# Shaping an antibody against riboflavin kinase

The target is riboflavin kinase from Devosia riboflavina: MGIRLSGCVIHGDKRGRKLGFPTANLSIAPGVELPPDGVYSCIVWLPGQTTHHGATASVGNNPTFDDVKERRVEIYIHDFDGTLYGHELNICLLTRLRDMRRFSGLDDLTGQTERDVAQSRAMLAHHALTGLLP

The starting antibody Fv has heavy (HC) and light (LC) chains, each numbered sequentially: VH: QVQLVESGGGVVQPGRSLRLSCTASGFTFSDYGMHWVRQAPAKGLEWVAVISWDGSYKYYADSVKGRFTFSRDNSQDTLYLQLNSLRPEDTAVYYCARTGIWYSDYSFDIWGQGTMVTVSS VL: AIRMTQSPSSFSASTGDRVTITCRASQDISKYVAWYQQKSGKAPKFLIYYASTLQSGVPSRFSGSGSGTDFTLTINSLQSEDFATYYCQQYDSYPLTFGQGTRVEIT

Every complex here is a computed model, so structures and outcomes alike are predictions rather than measurements.

## The heavy-chain loops

The starting antibody has no reliable placement on the target. Is predicted binding lower or higher after HC D31Q + HC D105E + HC S107E + LC Y32A? Neither: it is just as poor. The mutant also fails to settle, and the starting design remains the reference.

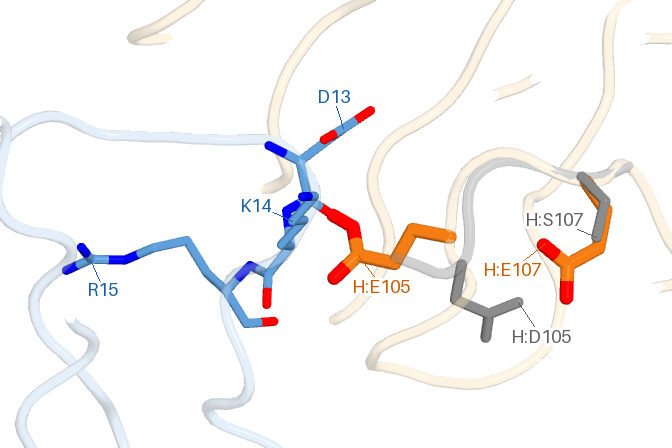
HC D105E + S107E near target Asp13, Lys14 and Arg15, with the old binder overlaid on the new pose, old side chains gray, new ones orange and target residues blue. In every panel, a dashed line is a polar contact in that particular model; some don't hold up in repeat predictions, and the text doesn't count them.

Still without dependable contacts to go on, is HC S30D + V50W + S56D + Y57D + I110Y affinity-enhancing, affinity-reducing or neutral? It is predicted to be strongly enhancing, and becomes the reference. HC Asp56 forms a salt bridge with target Lys14, HC Asp30 grazes target Arg15, and the other three make no lasting contact. Acidic side chains plausibly suit this basic patch, though no single substitution can take the credit.

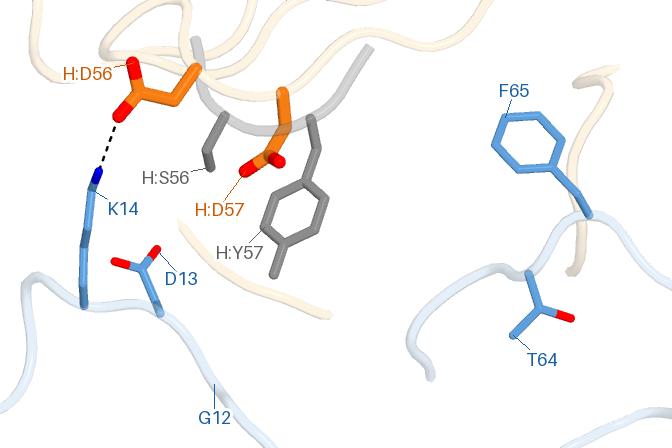
HC Y57D + S56D with target Asp13, Lys14, Thr64 and Phe65.

HC Asp30 grazes target Arg15, and HC Tyr59 rests on target Phe65. HC Tyr103 lies against target Gly12, Asp13, Asn62 and Glu74, hydrogen-bonding to the Asp13 backbone. Weaker or stronger with HC D30S + Y59W + Y103W? Stronger, in the model, and all three carry forward.

HC Ser30 makes no stable contact, while HC Trp59 keeps target Phe65. HC Trp103 sits against target Ser58, Gly60, Arg72 and Glu74, with a hydrogen bond to Glu74. Its neighbor HC Trp102 trades target Asp13 and Glu74 for Phe103. The larger ring at HC 103 may help reseat the loop against the target's strands.

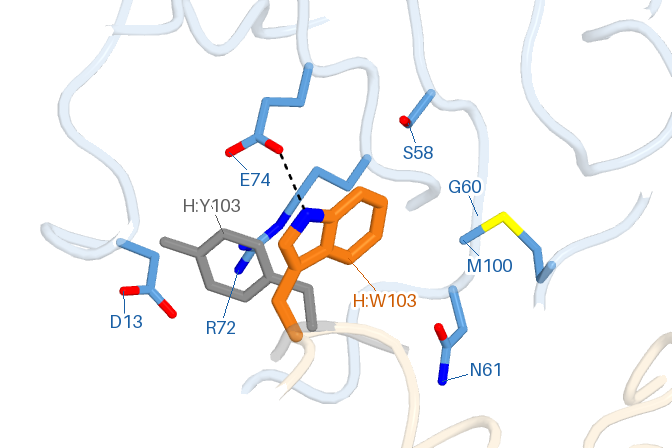
HC Y103W among target Ser58, Gly60, Arg72 and Glu74.

HC Trp102 now nestles against target Met100, Phe103 and Leu109, LC Tyr94 meets target Pro63 and Phe65, and HC Tyr110 has no regular partner. Does HC W102Y + HC Y110S + LC Y94W lower or raise binding? It lowers predicted binding, so the reference stays.

HC Tyr102 keeps the packing and adds hydrogen bonds to target Ser58 and Glu74, while LC Trp94 bonds to the target's Pro63 backbone. However, both LC 94 and HC Trp59 lose target Phe65, and HC backbone bonds to target Arg15 and Asn61 disappear. Those losses may outweigh the gains.

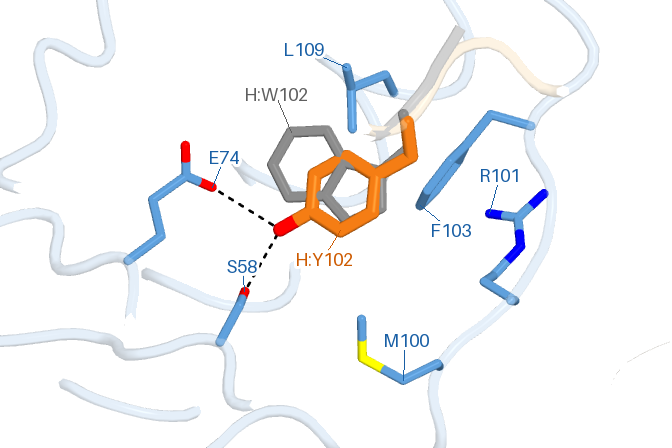
HC W102Y with target Ser58, Glu74, Met100, Phe103 and Leu109.

HC Gly100 brushes target Arg102, HC Trp103 lies on the strands around target Glu74, and LC Tyr94 still meets target Pro63 and Phe65. Is HC G100Q + HC W103Y + LC Y94W weaker or stronger? Far weaker by prediction, and it is dropped. The antibody no longer docks reliably. Losing glycine's flexibility or the broad ring at HC 103 could unsettle the loop, but this mutant cannot separate the causes.

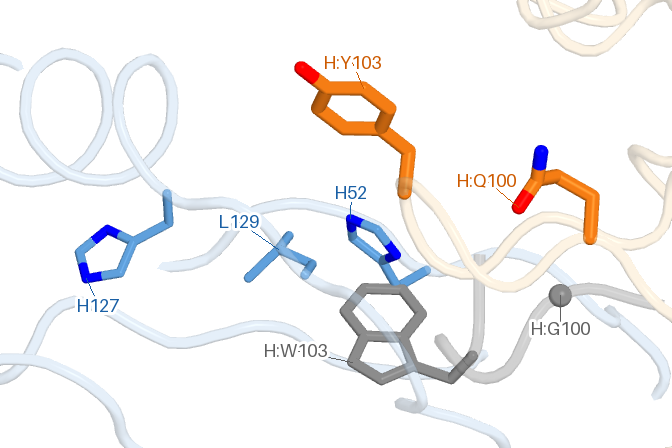
HC W103Y + G100Q, with the old binder overlaid on the new pose, near target His52, His127 and Leu129.

## The light chain's third loop

HC Thr99 skims target Arg102, LC Ser93 skims target Pro63 and Lys69, and LC Tyr94 leans on target Pro63 and Phe65. Does HC T99S + LC S93T + LC Y94W enhance affinity, reduce it or leave it alone? It enhances computed affinity, giving a new reference.

LC Trp94 spans target Pro63, Thr64 and Phe65, hydrogen-bonding to the backbones of the first two. LC Thr93 makes only glancing contacts, and the HC Ser99 backbone bonds to target Arg102. LC Ala1 and Gln27 also gain bonds to target Asp67. Fuller coverage of this target loop probably helps, although LC Trp94 also appeared in two losing mutants, so its company matters.

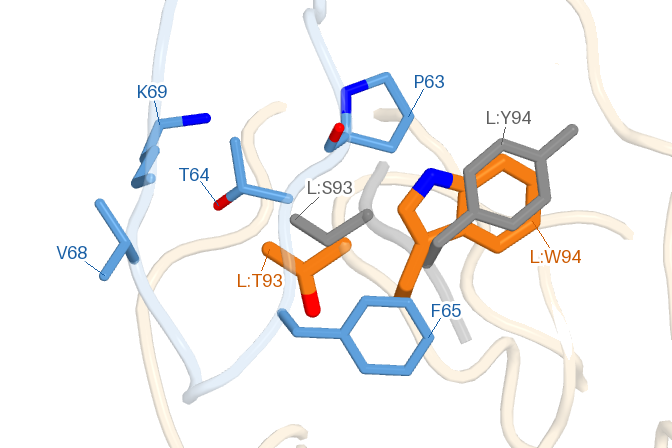
LC Y94W + S93T beside target Pro63, Thr64, Phe65, Val68 and Lys69.

LC Leu96 makes no consistent contact with the target. Is binding lower or higher after LC L96I? Slightly lower in the prediction, so leucine stays. Isoleucine has no target partner either, but HC Ile101 gains packing while HC Trp53, LC Tyr49 and LC Tyr50 lose some. Moving the side chain's branch point may nudge the surrounding loops.

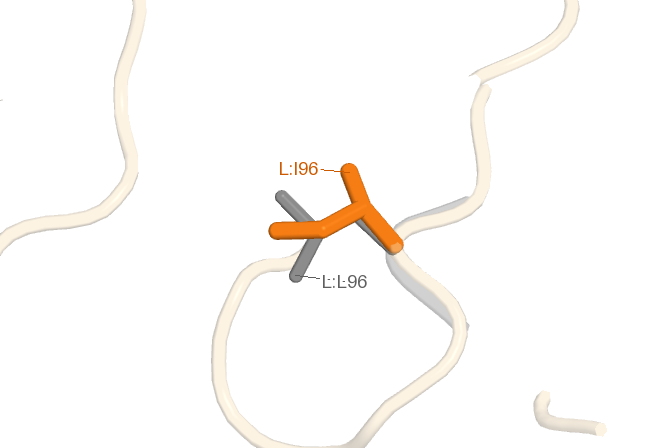
LC L96I, with no target residue close enough to draw.

## In and around the heavy chain's third loop

Neither HC Trp50 nor HC Tyr110 holds on to the target. Is HC W50Y + Y110S enhancing, reducing or neutral? About neutral for predicted affinity, and the reference is unchanged. Neither replacement engages the target, and the packing shifts elsewhere seem to matter little overall.

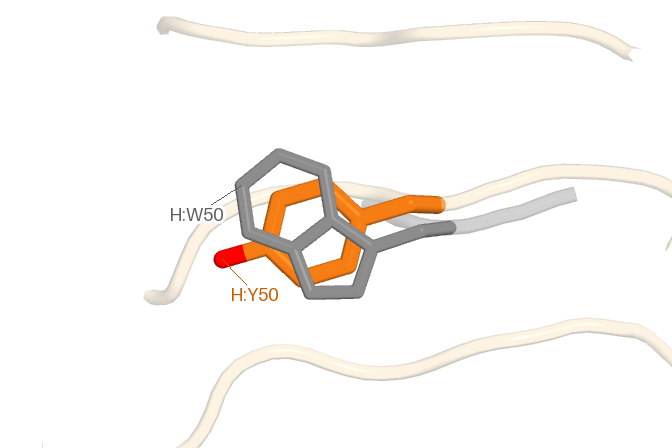
HC W50Y, with no target residue within drawing range.

HC Trp50 has no target partner, while HC Trp102 rests against target Phe103 and Leu109. Weaker or stronger with HC W50Y + W102Y? Stronger, as modeled, and this becomes the reference.

HC Tyr50 remains unengaged. HC Tyr102 fits against target Met100, Phe103 and Leu109 and hydrogen-bonds to target Ser58. A ring tipped with a hydroxyl seems suited to a greasy patch with a polar edge, though its effect is not isolated. Unlike the earlier mutant with HC W102Y, this one preserves the contacts with target Phe65, Arg15 and Asn61, which may explain the difference.

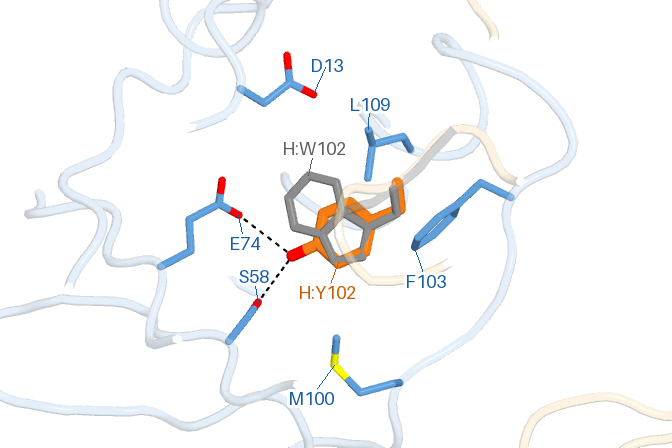
HC W102Y among target Ser58, Met100, Phe103 and Leu109.

## The light chain's first loop

LC Ser30 hydrogen-bonds to target Lys69. Is binding lower or higher after LC S30A? It is predicted to be lower, so serine stays. Alanine only brushes the lysine, and the light chain's bonds to target Asp67 vanish. LC Asp28 gains a salt bridge to target Lys69, but that apparently cannot replace the network the hydroxyl supported.

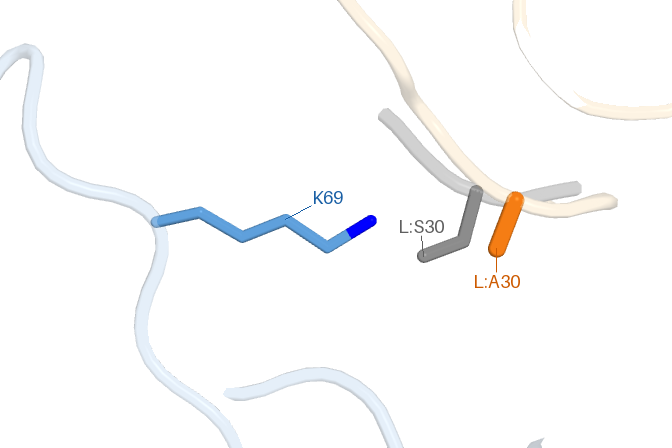
LC S30A beside target Lys69.

## The base of the heavy-chain loops

HC Ser99 now only skims target Arg102, and HC Tyr50 and Tyr110 lack steady partners. Does HC Y50I + S99E + Y110I enhance affinity, reduce it or neither? It sharply reduces predicted affinity and is set aside. HC Glu99 merely grazes the arginine, forming no salt bridge, and neither isoleucine engages the target. The contacts do not explain the drop, though an unpaired charge at the loop's base could be costly.

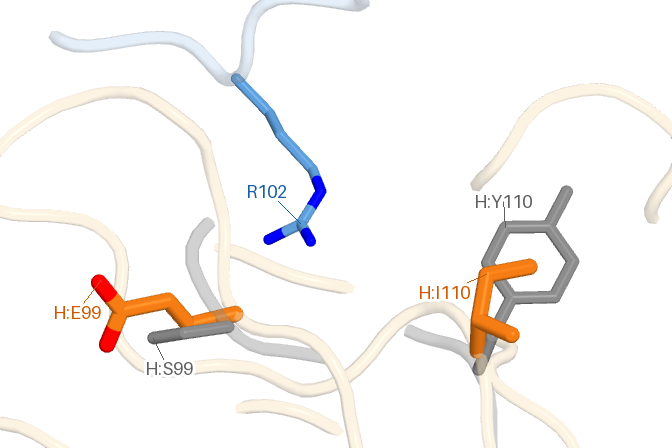
HC S99E + Y110I near target Arg102.

HC Tyr50, HC Tyr110 and LC Leu96 all lack lasting target contacts. Weaker or stronger with HC Y50I + HC Y110S + LC L96I? Weaker, by prediction, and the reference holds. The replacements are equally unengaged, and LC Asp28 slips off target Lys69. The cost may lie in packing within the antibody.

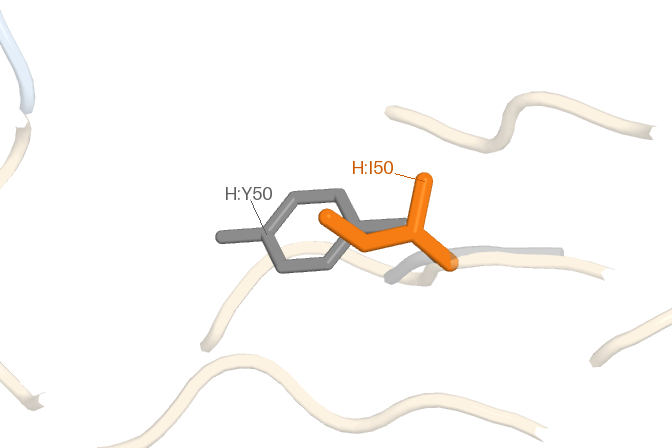
HC Y50I, with no target residue near enough to show.

HC Y50F + S99E + Y110S replaces the two unengaged tyrosines and the serine skimming target Arg102. Is binding lower or higher? Far lower in the model, so nothing carries forward. Again HC Glu99 forms no salt bridge. HC Asp31 gains one with target Lys18, but HC Trp103 loses target Ser58 and Gly60, and LC Ala1 loses target Asp67, suggesting a disturbed fit.

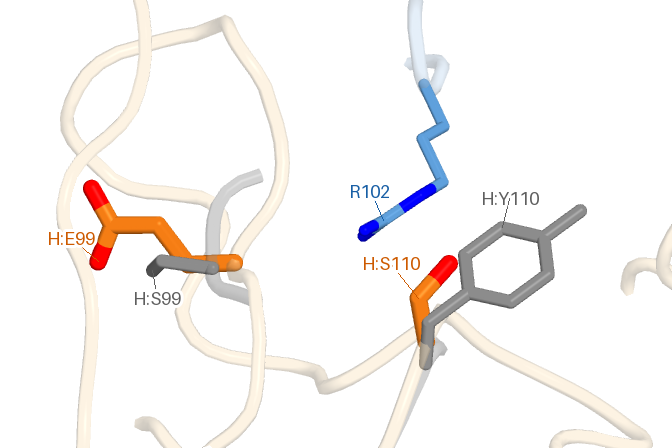
HC S99E + Y110S near target Arg102.

Starting from those same residues and contacts, is HC Y50F + S99T + Y110S enhancing, reducing or neutral? It reduces predicted affinity, and the reference stands. HC Thr99 skims target Arg102 just as serine does, so contacts offer no explanation. Still, this mutant differs from the previous one only at HC 99 and suffers less, which singles out glutamate as more harmful there than threonine.

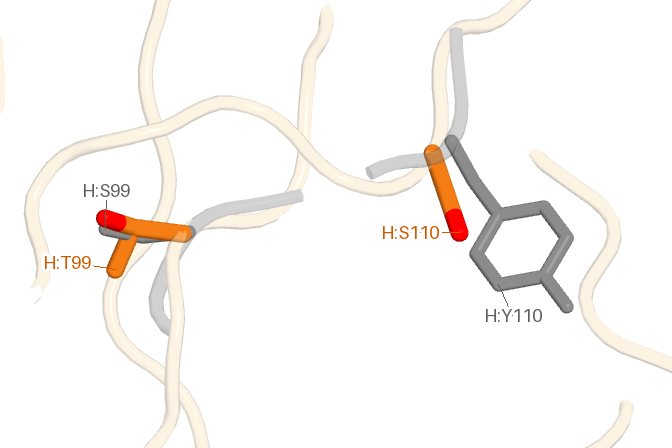
HC S99T + Y110S, with no target residue close enough to draw.

## What this target wants

The best design overall is the reference established by HC W50Y + W102Y, predicted to bind far better than the start. It carries HC V50Y + S56D + Y57D + Y59W + T99S + W102Y + Y103W + I110Y and LC S93T + Y94W.

Its sequence is: VH: QVQLVESGGGVVQPGRSLRLSCTASGFTFSDYGMHWVRQAPAKGLEWVAYISWDGDDKWYADSVKGRFTFSRDNSQDTLYLQLNSLRPEDTAVYYCARSGIYWSDYSFDYWGQGTMVTVSS VL: AIRMTQSPSSFSASTGDRVTITCRASQDISKYVAWYQQKSGKAPKFLIYYASTLQSGVPSRFSGSGSGTDFTLTINSLQSEDFATYYCQQYDTWPLTFGQGTRVEIT

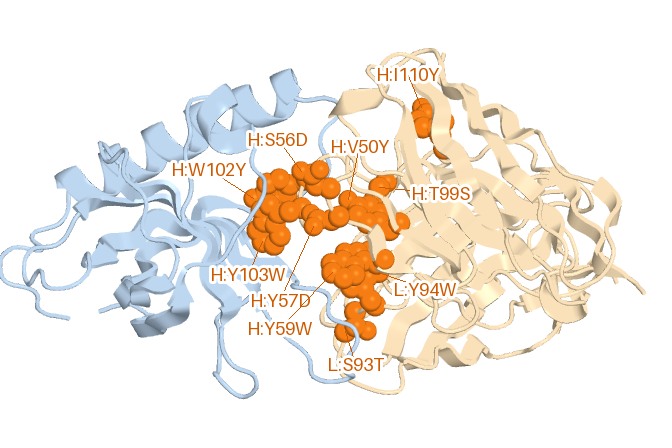
The final complex, with the target pale blue, the binder pale orange and side chains that differ from the start as orange spheres.

The predictions favor an aromatic center: tryptophan at HC 103 against the target strands bearing Ser58 and Glu74, and tyrosine at HC 102 against target Met100, Phe103 and Leu109. They also favor broad rings at LC 94 and HC 59, which together cover the target loop from Pro63 to Phe65.

Around that center, the favored side chains are polar. HC Asp54 and Asp56 pair with target Lys14, HC Asp109 pairs with target Arg102, and LC Asp92 and the LC Ser30 hydroxyl hold target Lys69. Behind the contacts, the models do best with a small, neutral serine at HC 99, tyrosines at HC 50 and 110, and leucine at LC 96.

They disfavor glutamate at HC 99 despite the nearby arginine, alanine at LC 30, and combinations that give up target Phe65 or replace both HC Gly100 and HC Trp103. A new hydrogen bond or salt bridge appears to be worth little when established contacts are lost along the way.